User: The target is a bacterial Rieske domain-containing protein.

Target sequence: MDHVKMAHVSEFQEERYKTITLLGRHIGIFRRDDGSFFAVEISCKHQGANLLAGYHGGTIVACPRHYWQYDLESGHCLNHESVPLRHYGVRREGDDILVTITPVD

Starting nanobody sequence: QWQLVESGGGLVQAGGSLRLSCTASGFTFSSYVMGWYRQTAGNEREWVALILTSGGTRYADSVKGRFTISRDNAKNTVYLQMNSLKPEDTAVYYCTAKTFDRRLGRAYTYWGQGTPVTVSS

Co-folded model of the target and the binder:
Amino acid sequence: MDHVKMAHVSEFQEERYKTITLLGRHIGIFRRDDGSFFAVEISCKHQGANLLAGYHGGTIVACPRHYWQYDLESGHCLNHESVPLRHYGVRREGDDILVTITPVD
Amino acid sequence: QWQLVESGGGLVQAGGSLRLSCTASGFTFSSYVMGWYRQTAGNEREWVALILTSGGTRYADSVKGRFTISRDNAKNTVYLQMNSLKPEDTAVYYCTAKTFDRRLGRAYTYWGQGTPVTVSS
Repeated sequence: MDHVKMAHVSEFQEERYKTITLLGRHIGIFRRDDGSFFAVEISCKHQGANLLAGYHGGTIVACPRHYWQYDLESGHCLNHESVPLRHYGVRREGDDILVTITPVD
Repeated sequence: QWQLVESGGGLVQAGGSLRLSCTASGFTFSSYVMGWYRQTAGNEREWVALILTSGGTRYADSVKGRFTISRDNAKNTVYLQMNSLKPEDTAVYYCTAKTFDRRLGRAYTYWGQGTPVTVSS
């Protein structure tokens, strides 16, 4: 699976996340408390709204439009039947954070 | 103060079964999405299963068909029945409780201390 560098670990000292656009898809890269990273879609599966609008941290987000709630780590919607948010592979090469160009789940 | 206490971990032969329990206190259990994560030595923690307040269940692909999550709201307890265990399931298993406060726009996640599971070949 092809990877591209999308972040550096130094970008996560104060903010624990970074948003990127990859091939027209909006993705969040998140740093966990243990220093590991994961990458996940951040567009609501209902109508595409930004799931990080008003985001203040944690691994559950609520879409601002109709309050579809997602667990970012599992990708699953918690209050509606929905396809899950897709995850991208994350790899560290030194301090560079690389993300797969397509979902891995 | 809230508390999550896991139990039921231990040593088991490959192909065997274990049942993990997690008992909660200090919050309204029925209002929380309960879950299990696991972490192997030197690796990232991995989501395993979730059970929603509605009772709906979700599983990681690696455990689907082998593990079953359930909850008993009267006992403030979530369970993970682990069948057909493999050496790859060896990990520390963590109970989680998650909720979202719409008024504050904040998510809350509570973590247990972990219960170790070792699956020998």

Reply: All structures and binding effects described here are computed predictions, not laboratory measurements.

User: Numbering each chain sequentially, what does T109->L in the binder's CDR3 loop do?

Reply: The starting design has no reliable placement on the target, so T109 has no assignable partners. The mutant ranks worse and is dropped. It cannot be placed either, so contacts offer no explanation.

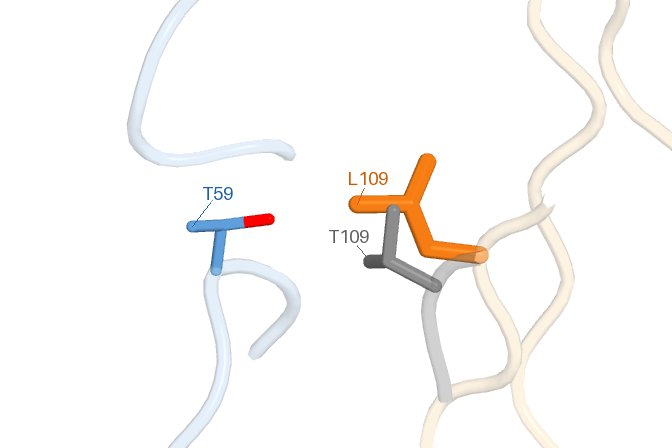
T109->L beside target T59, with the old side chain gray, the new one orange and the target blue. Throughout, dashed lines are the polar contacts of just the one model drawn; some don't hold up in repeat predictions, and the text doesn't count them.

User: What about T109->E instead?

Reply: This ranks far better and becomes the running best. The binder now docks clearly, with E109 hydrogen bonding to the backbone and side chain of target T59. A carboxylate probably anchors this target loop by accepting hydrogen bonds, which leucine's side chain cannot do.

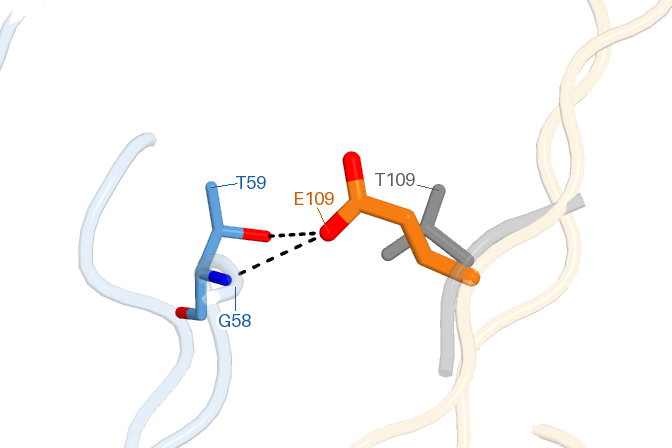
T109->E with target G58 and T59.

User: How does K98->H + A107->P + E109->N fare?

Reply: Binder K98 hydrogen bonds to target T59, forms a salt bridge with D71 and, like binder A107, rests against target I60. E109 holds T59 too. The mutant ranks far worse and is discarded. Its placement is uncertain, possibly because both charged anchors are gone, though proline could also distort CDR3.

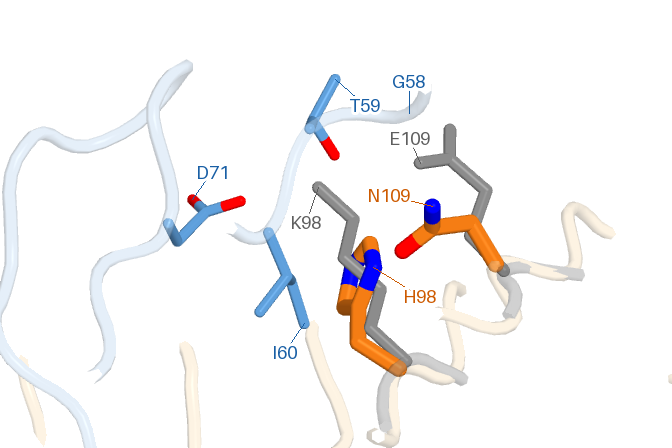
K98->H + E109->N overlaid on the earlier pose, with target G58, T59, I60 and D71.

User: And R58->M + E109->N?

Reply: R58, in CDR2, lies against target H76, while E109 bonds to target T59. This pair is expected to reduce affinity greatly and is not kept. No dependable pose remains. Asparagine may be too short to replace glutamate, but its effect is not isolated.

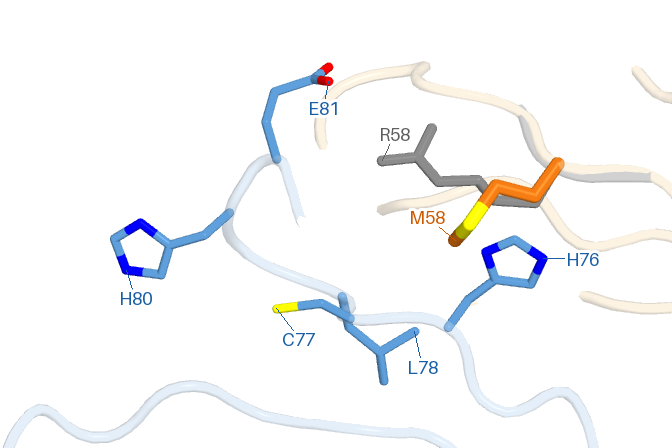
R58->M overlaid on the earlier pose, near target H76, C77 and E81.

User: What happens with R58->Q + K98->N?

Reply: These binder residues meet target H76 and the T59, I60, D71 patch, respectively. The mutant ranks far worse, so the running best stands. Docking becomes unreliable, perhaps because shorter, neutral amides lack the originals' reach and charge.

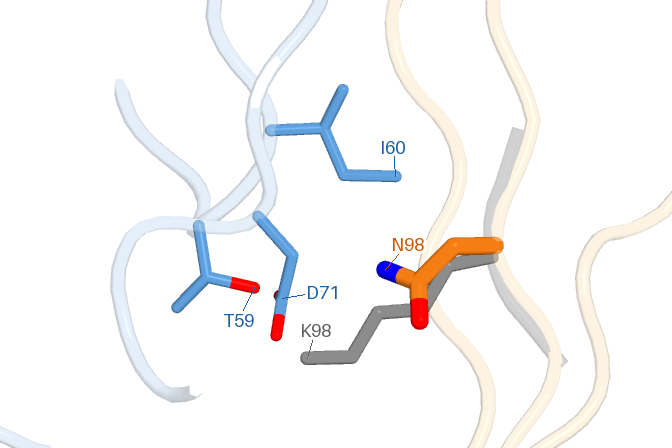
K98->N overlaid on the earlier pose, with target T59, I60 and D71.

User: How about T99->L + R102->W + G105->N, all in CDR3?

Reply: T99 grazes target I60, R102 leans on target Y67, and G105 brushes target H56. The modelled interface deteriorates, and the set is dropped. L99 still grazes I60 and N105 skims target G54, but W102 finds no stable partner and binder A107 leaves I60. The lost packing may explain the decline.

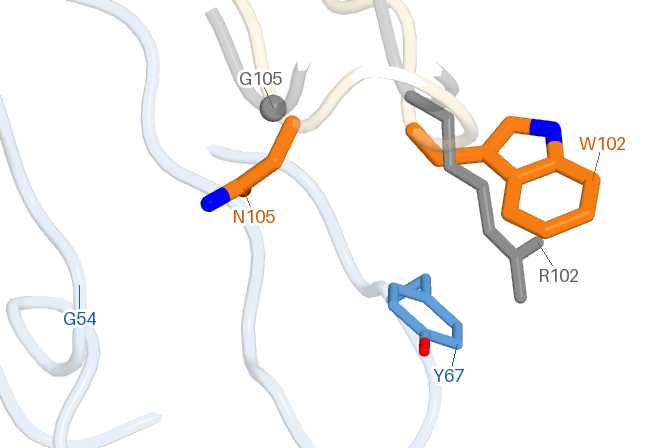
G105->N + R102->W with target G54 and Y67.

User: What does Y59->F + F100->L do?

Reply: Binder Y59 has no consistent partner, while F100 covers target I60 and A62. The modelled interface improves, and both mutations join the running best. L100 keeps that packing, and F59 lightly meets target H76. Binder R58 gains a hydrogen bond to the target's C77 backbone, and E109 settles against target G58, although A107 leaves I60. Leucine may fit this hydrophobic patch more easily, but either mutation could be responsible.

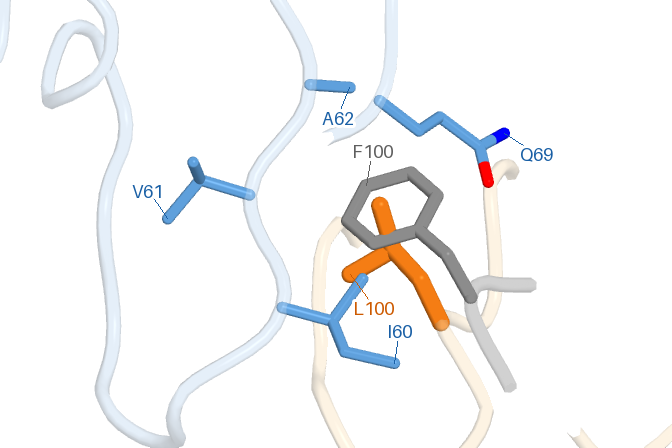
F100->L with target I60, V61, A62 and Q69.

User: And L100->Y + A107->Y?

Reply: L100 sits on target I60 and A62, and A107 now lies against target G58. This mutant ranks far worse and is set aside. It has no convincing pose, suggesting that the added rings crowd CDR3 against the target.

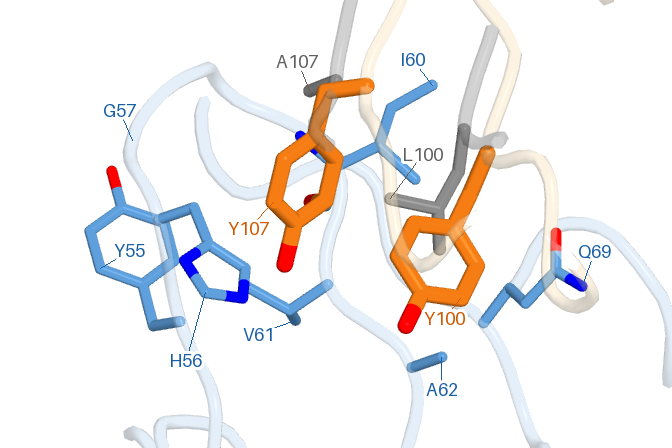
A107->Y + L100->Y near target H56, G57, I60 and A62.

User: What comes of V33->F + R58->Y + R102->V?

Reply: V33, in CDR1, grazes target L78, and R102 contacts target Y67. R58 meets target H76, bonds to the C77 backbone and forms a salt bridge with E81. The combination is expected to reduce affinity and is dropped. F33 reaches target I60 and L78, Y58 keeps only H76, and V102 keeps Y67. Binder L100 gains target Q69, while L50 loses target D71. Extra packing apparently fails to repay the lost contacts.

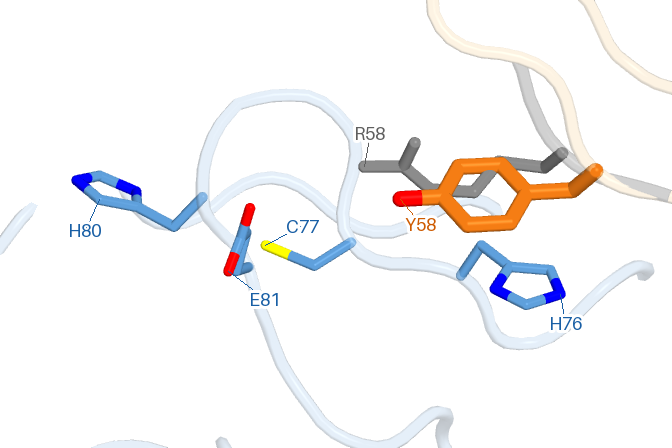
R58->Y with target H76, C77, H80 and E81.

User: How does L52->A + R58->K + T99->Y compare?

Reply: L52, in CDR2, rests on target L78, R58 has the partners just described, and T99 skims target I60. The mutant ranks better and becomes the running best. A52 only brushes L78, K58 retains just H76, and Y99 has no lasting contact. However, binder L50 now meets L78, and the G105 backbone hydrogen bonds to target H56. The benefit may come indirectly, from the loops settling differently.

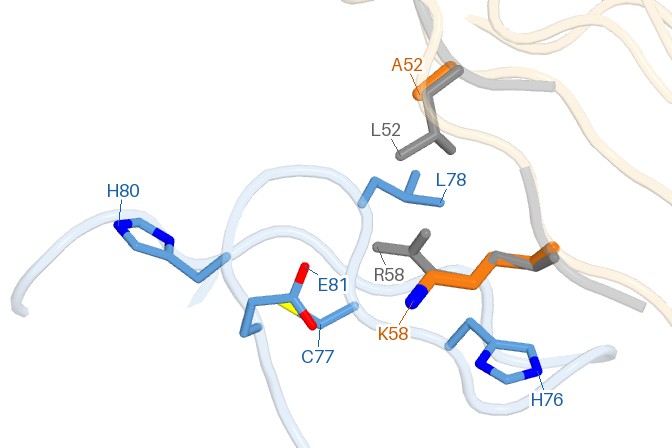
R58->K + L52->A near target H76, L78 and E81.

User: What about K98->Y + R106->H + A107->T?

Reply: K98 engages target T59, I60 and D71, R106 grazes target H56, and A107 skims target H56 through G58. A large reduction in affinity is expected, so none is kept. The pose becomes uncertain, plausibly because tyrosine cannot replace the salt bridge.

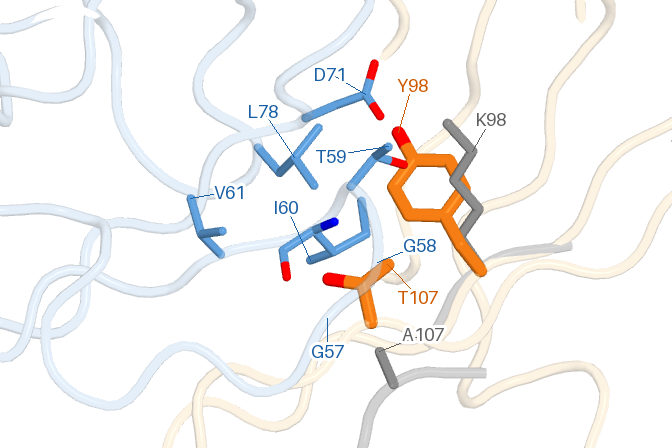
K98->Y + A107->T overlaid on the earlier pose, near target G58, T59, I60 and D71.

User: And G56->S + K58->R + K98->H?

Reply: Binder G56 has no regular partner, K58 touches target H76, and K98 holds its usual patch. The result ranks far worse, lacks a reliable pose and is discarded. Arginine served at 58 earlier, so suspicion falls more on K98->H, without proof.

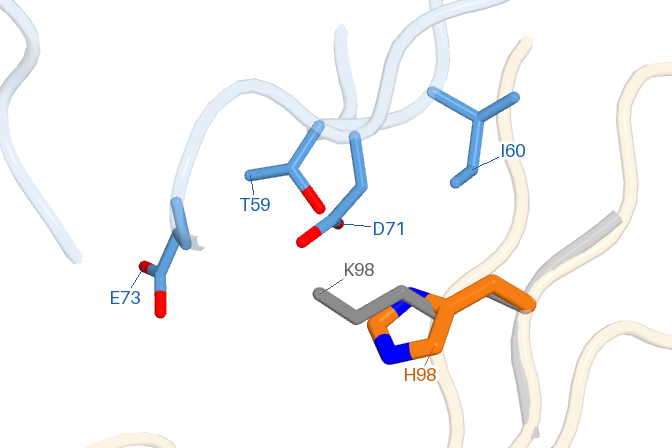
K98->H overlaid on the earlier pose, with target T59, I60, D71 and E73.

User: What does K58->M do alone?

Reply: K58 lies against target H76. The modelled interface deteriorates sharply, so lysine stays. M58 contacts target H76 and L78, binder K98 gains a salt bridge to target E73, and L100 gains target A62, but G105 loses its bond to target H56. That loss or the missing positive charge may matter, though the contacts hardly explain so large a drop.

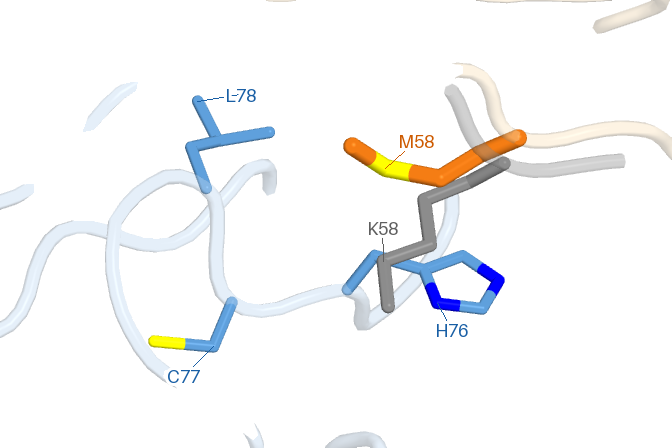
K58->M with target H76, C77 and L78.

User: How about L50->K + S54->T + K58->R in CDR2?

Reply: L50 sits against target D71 and L78, S54 brushes L78, and K58 meets target H76. This ranks far worse and is dropped. No clear docking emerges, perhaps because burying a charge beside L78 is costly.

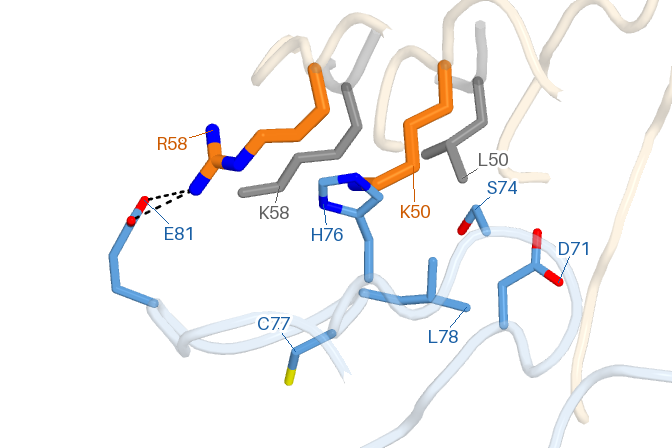
L50->K + K58->R near target D71, H76 and L78.

User: What follows from V33->Y + R102->Q?

Reply: V33 just reaches target L78, and R102 rests on target Y67. The modelled interface deteriorates greatly, leaving the running best unchanged. Both new residues hydrogen bond to target Q69, Y33 presses on L78, and binder L100 gains target A62. Yet the Y67 contact disappears and binder L50 leaves target D71. The new bonds may not offset these losses and the cost of shedding water.

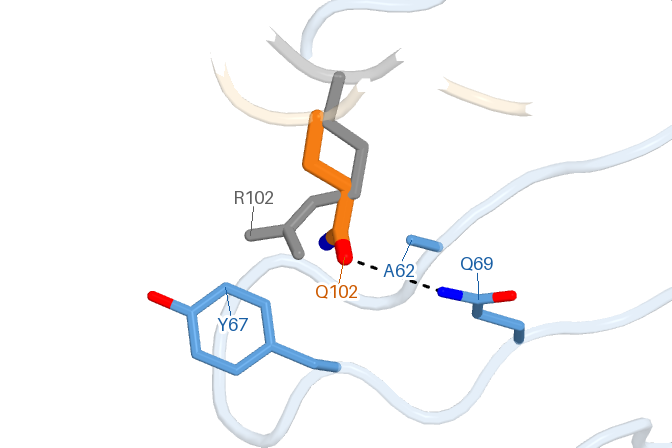
R102->Q with target A62, Y67 and Q69.

User: And L50->V + R102->K + R106->H?

Reply: L50 contacts target D71 and L78, R102 meets target Y67, and R106 grazes target H56. The set is expected to reduce affinity substantially and is not retained. The binder cannot be placed reliably, so even conservative swaps may sacrifice needed reach.

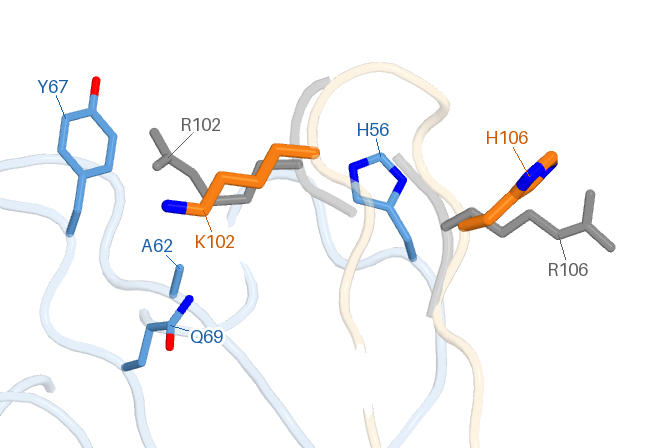
R102->K + R106->H overlaid on the earlier pose, near target H56 and Y67.

User: What about K98->H by itself?

Reply: K98 links target T59, I60 and D71. The mutant ranks far worse, with no trustworthy pose, and lysine stays. This mutation alone is therefore enough to unsettle the predicted complex. Histidine, shorter and mostly neutral, probably cannot sustain the salt bridge.

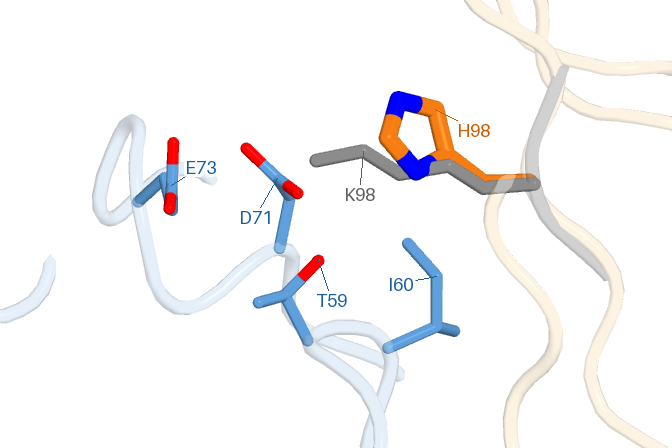
K98->H overlaid on the earlier pose, beside target T59, I60, D71 and E73.

User: How does V33->L + K58->S fare?

Reply: V33 brushes target L78, and K58 leans on target H76. This pair ranks far worse and is discarded. Its docking is unresolved. Serine may be too short for H76, although the larger residue at 33 could contribute.

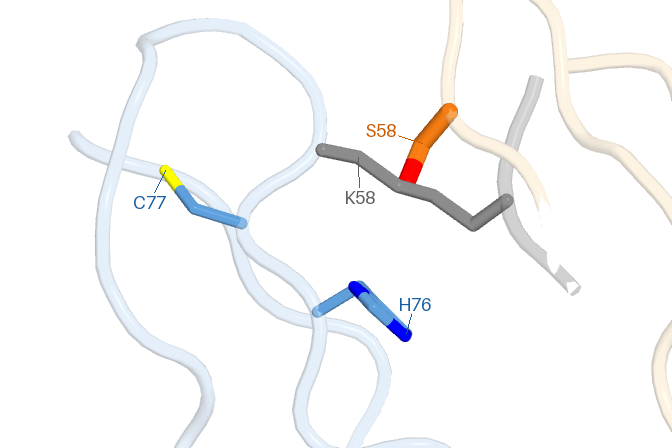
K58->S with target H76 and C77.

User: Which design is best overall, and what does this target want?

Reply: The best carries L52->A + R58->K + Y59->F + T99->Y + F100->L + T109->E. It ranks far better than the start and has a confidently predicted interface.

Final sequence: QWQLVESGGGLVQAGGSLRLSCTASGFTFSSYVMGWYRQTAGNEREWVALIATSGGTKFADSVKGRFTISRDNAKNTVYLQMNSLKPEDTAVYYCTAKYLDRRLGRAYEYWGQGTPVTVSS

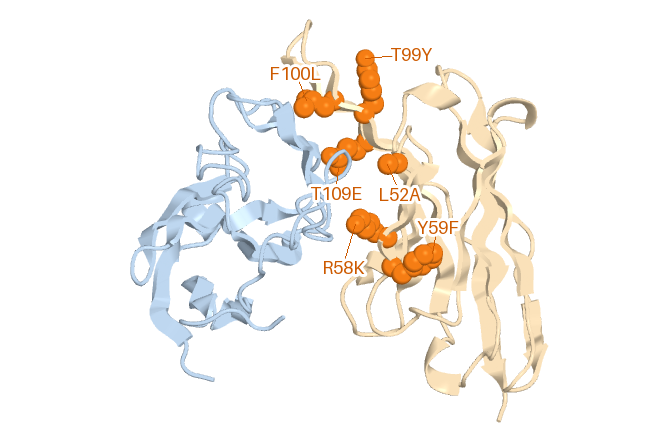
The final complex, with the target pale blue, the binder pale orange and side chains that differ from the start as orange spheres.

The predictions favor two charged CDR3 anchors, each supported by a single mutation: glutamate at 109 to hydrogen bond with target T59, and lysine at 98 to join target T59, I60 and D71. They also favor a long, positive side chain at binder position 58, against target H76.

With less certainty, since these positions change only in combinations, they favor leucine at 100 on target I60 and V61, leucine at 50 on target D71 and L78, and arginine at 102 on target Y67. Binder G105 adds a backbone bond to target H56. The unmutated framework contributes too: Y37 hydrogen bonds to target E73, E44 forms a salt bridge with target R32, and W47 covers target S74 and H76.

The predictions argue against neutralizing binder positions 58, 98 or 109 and, more tentatively, against adding bulk at 33 or 107. They favor preserving the anchors over simply adding contacts.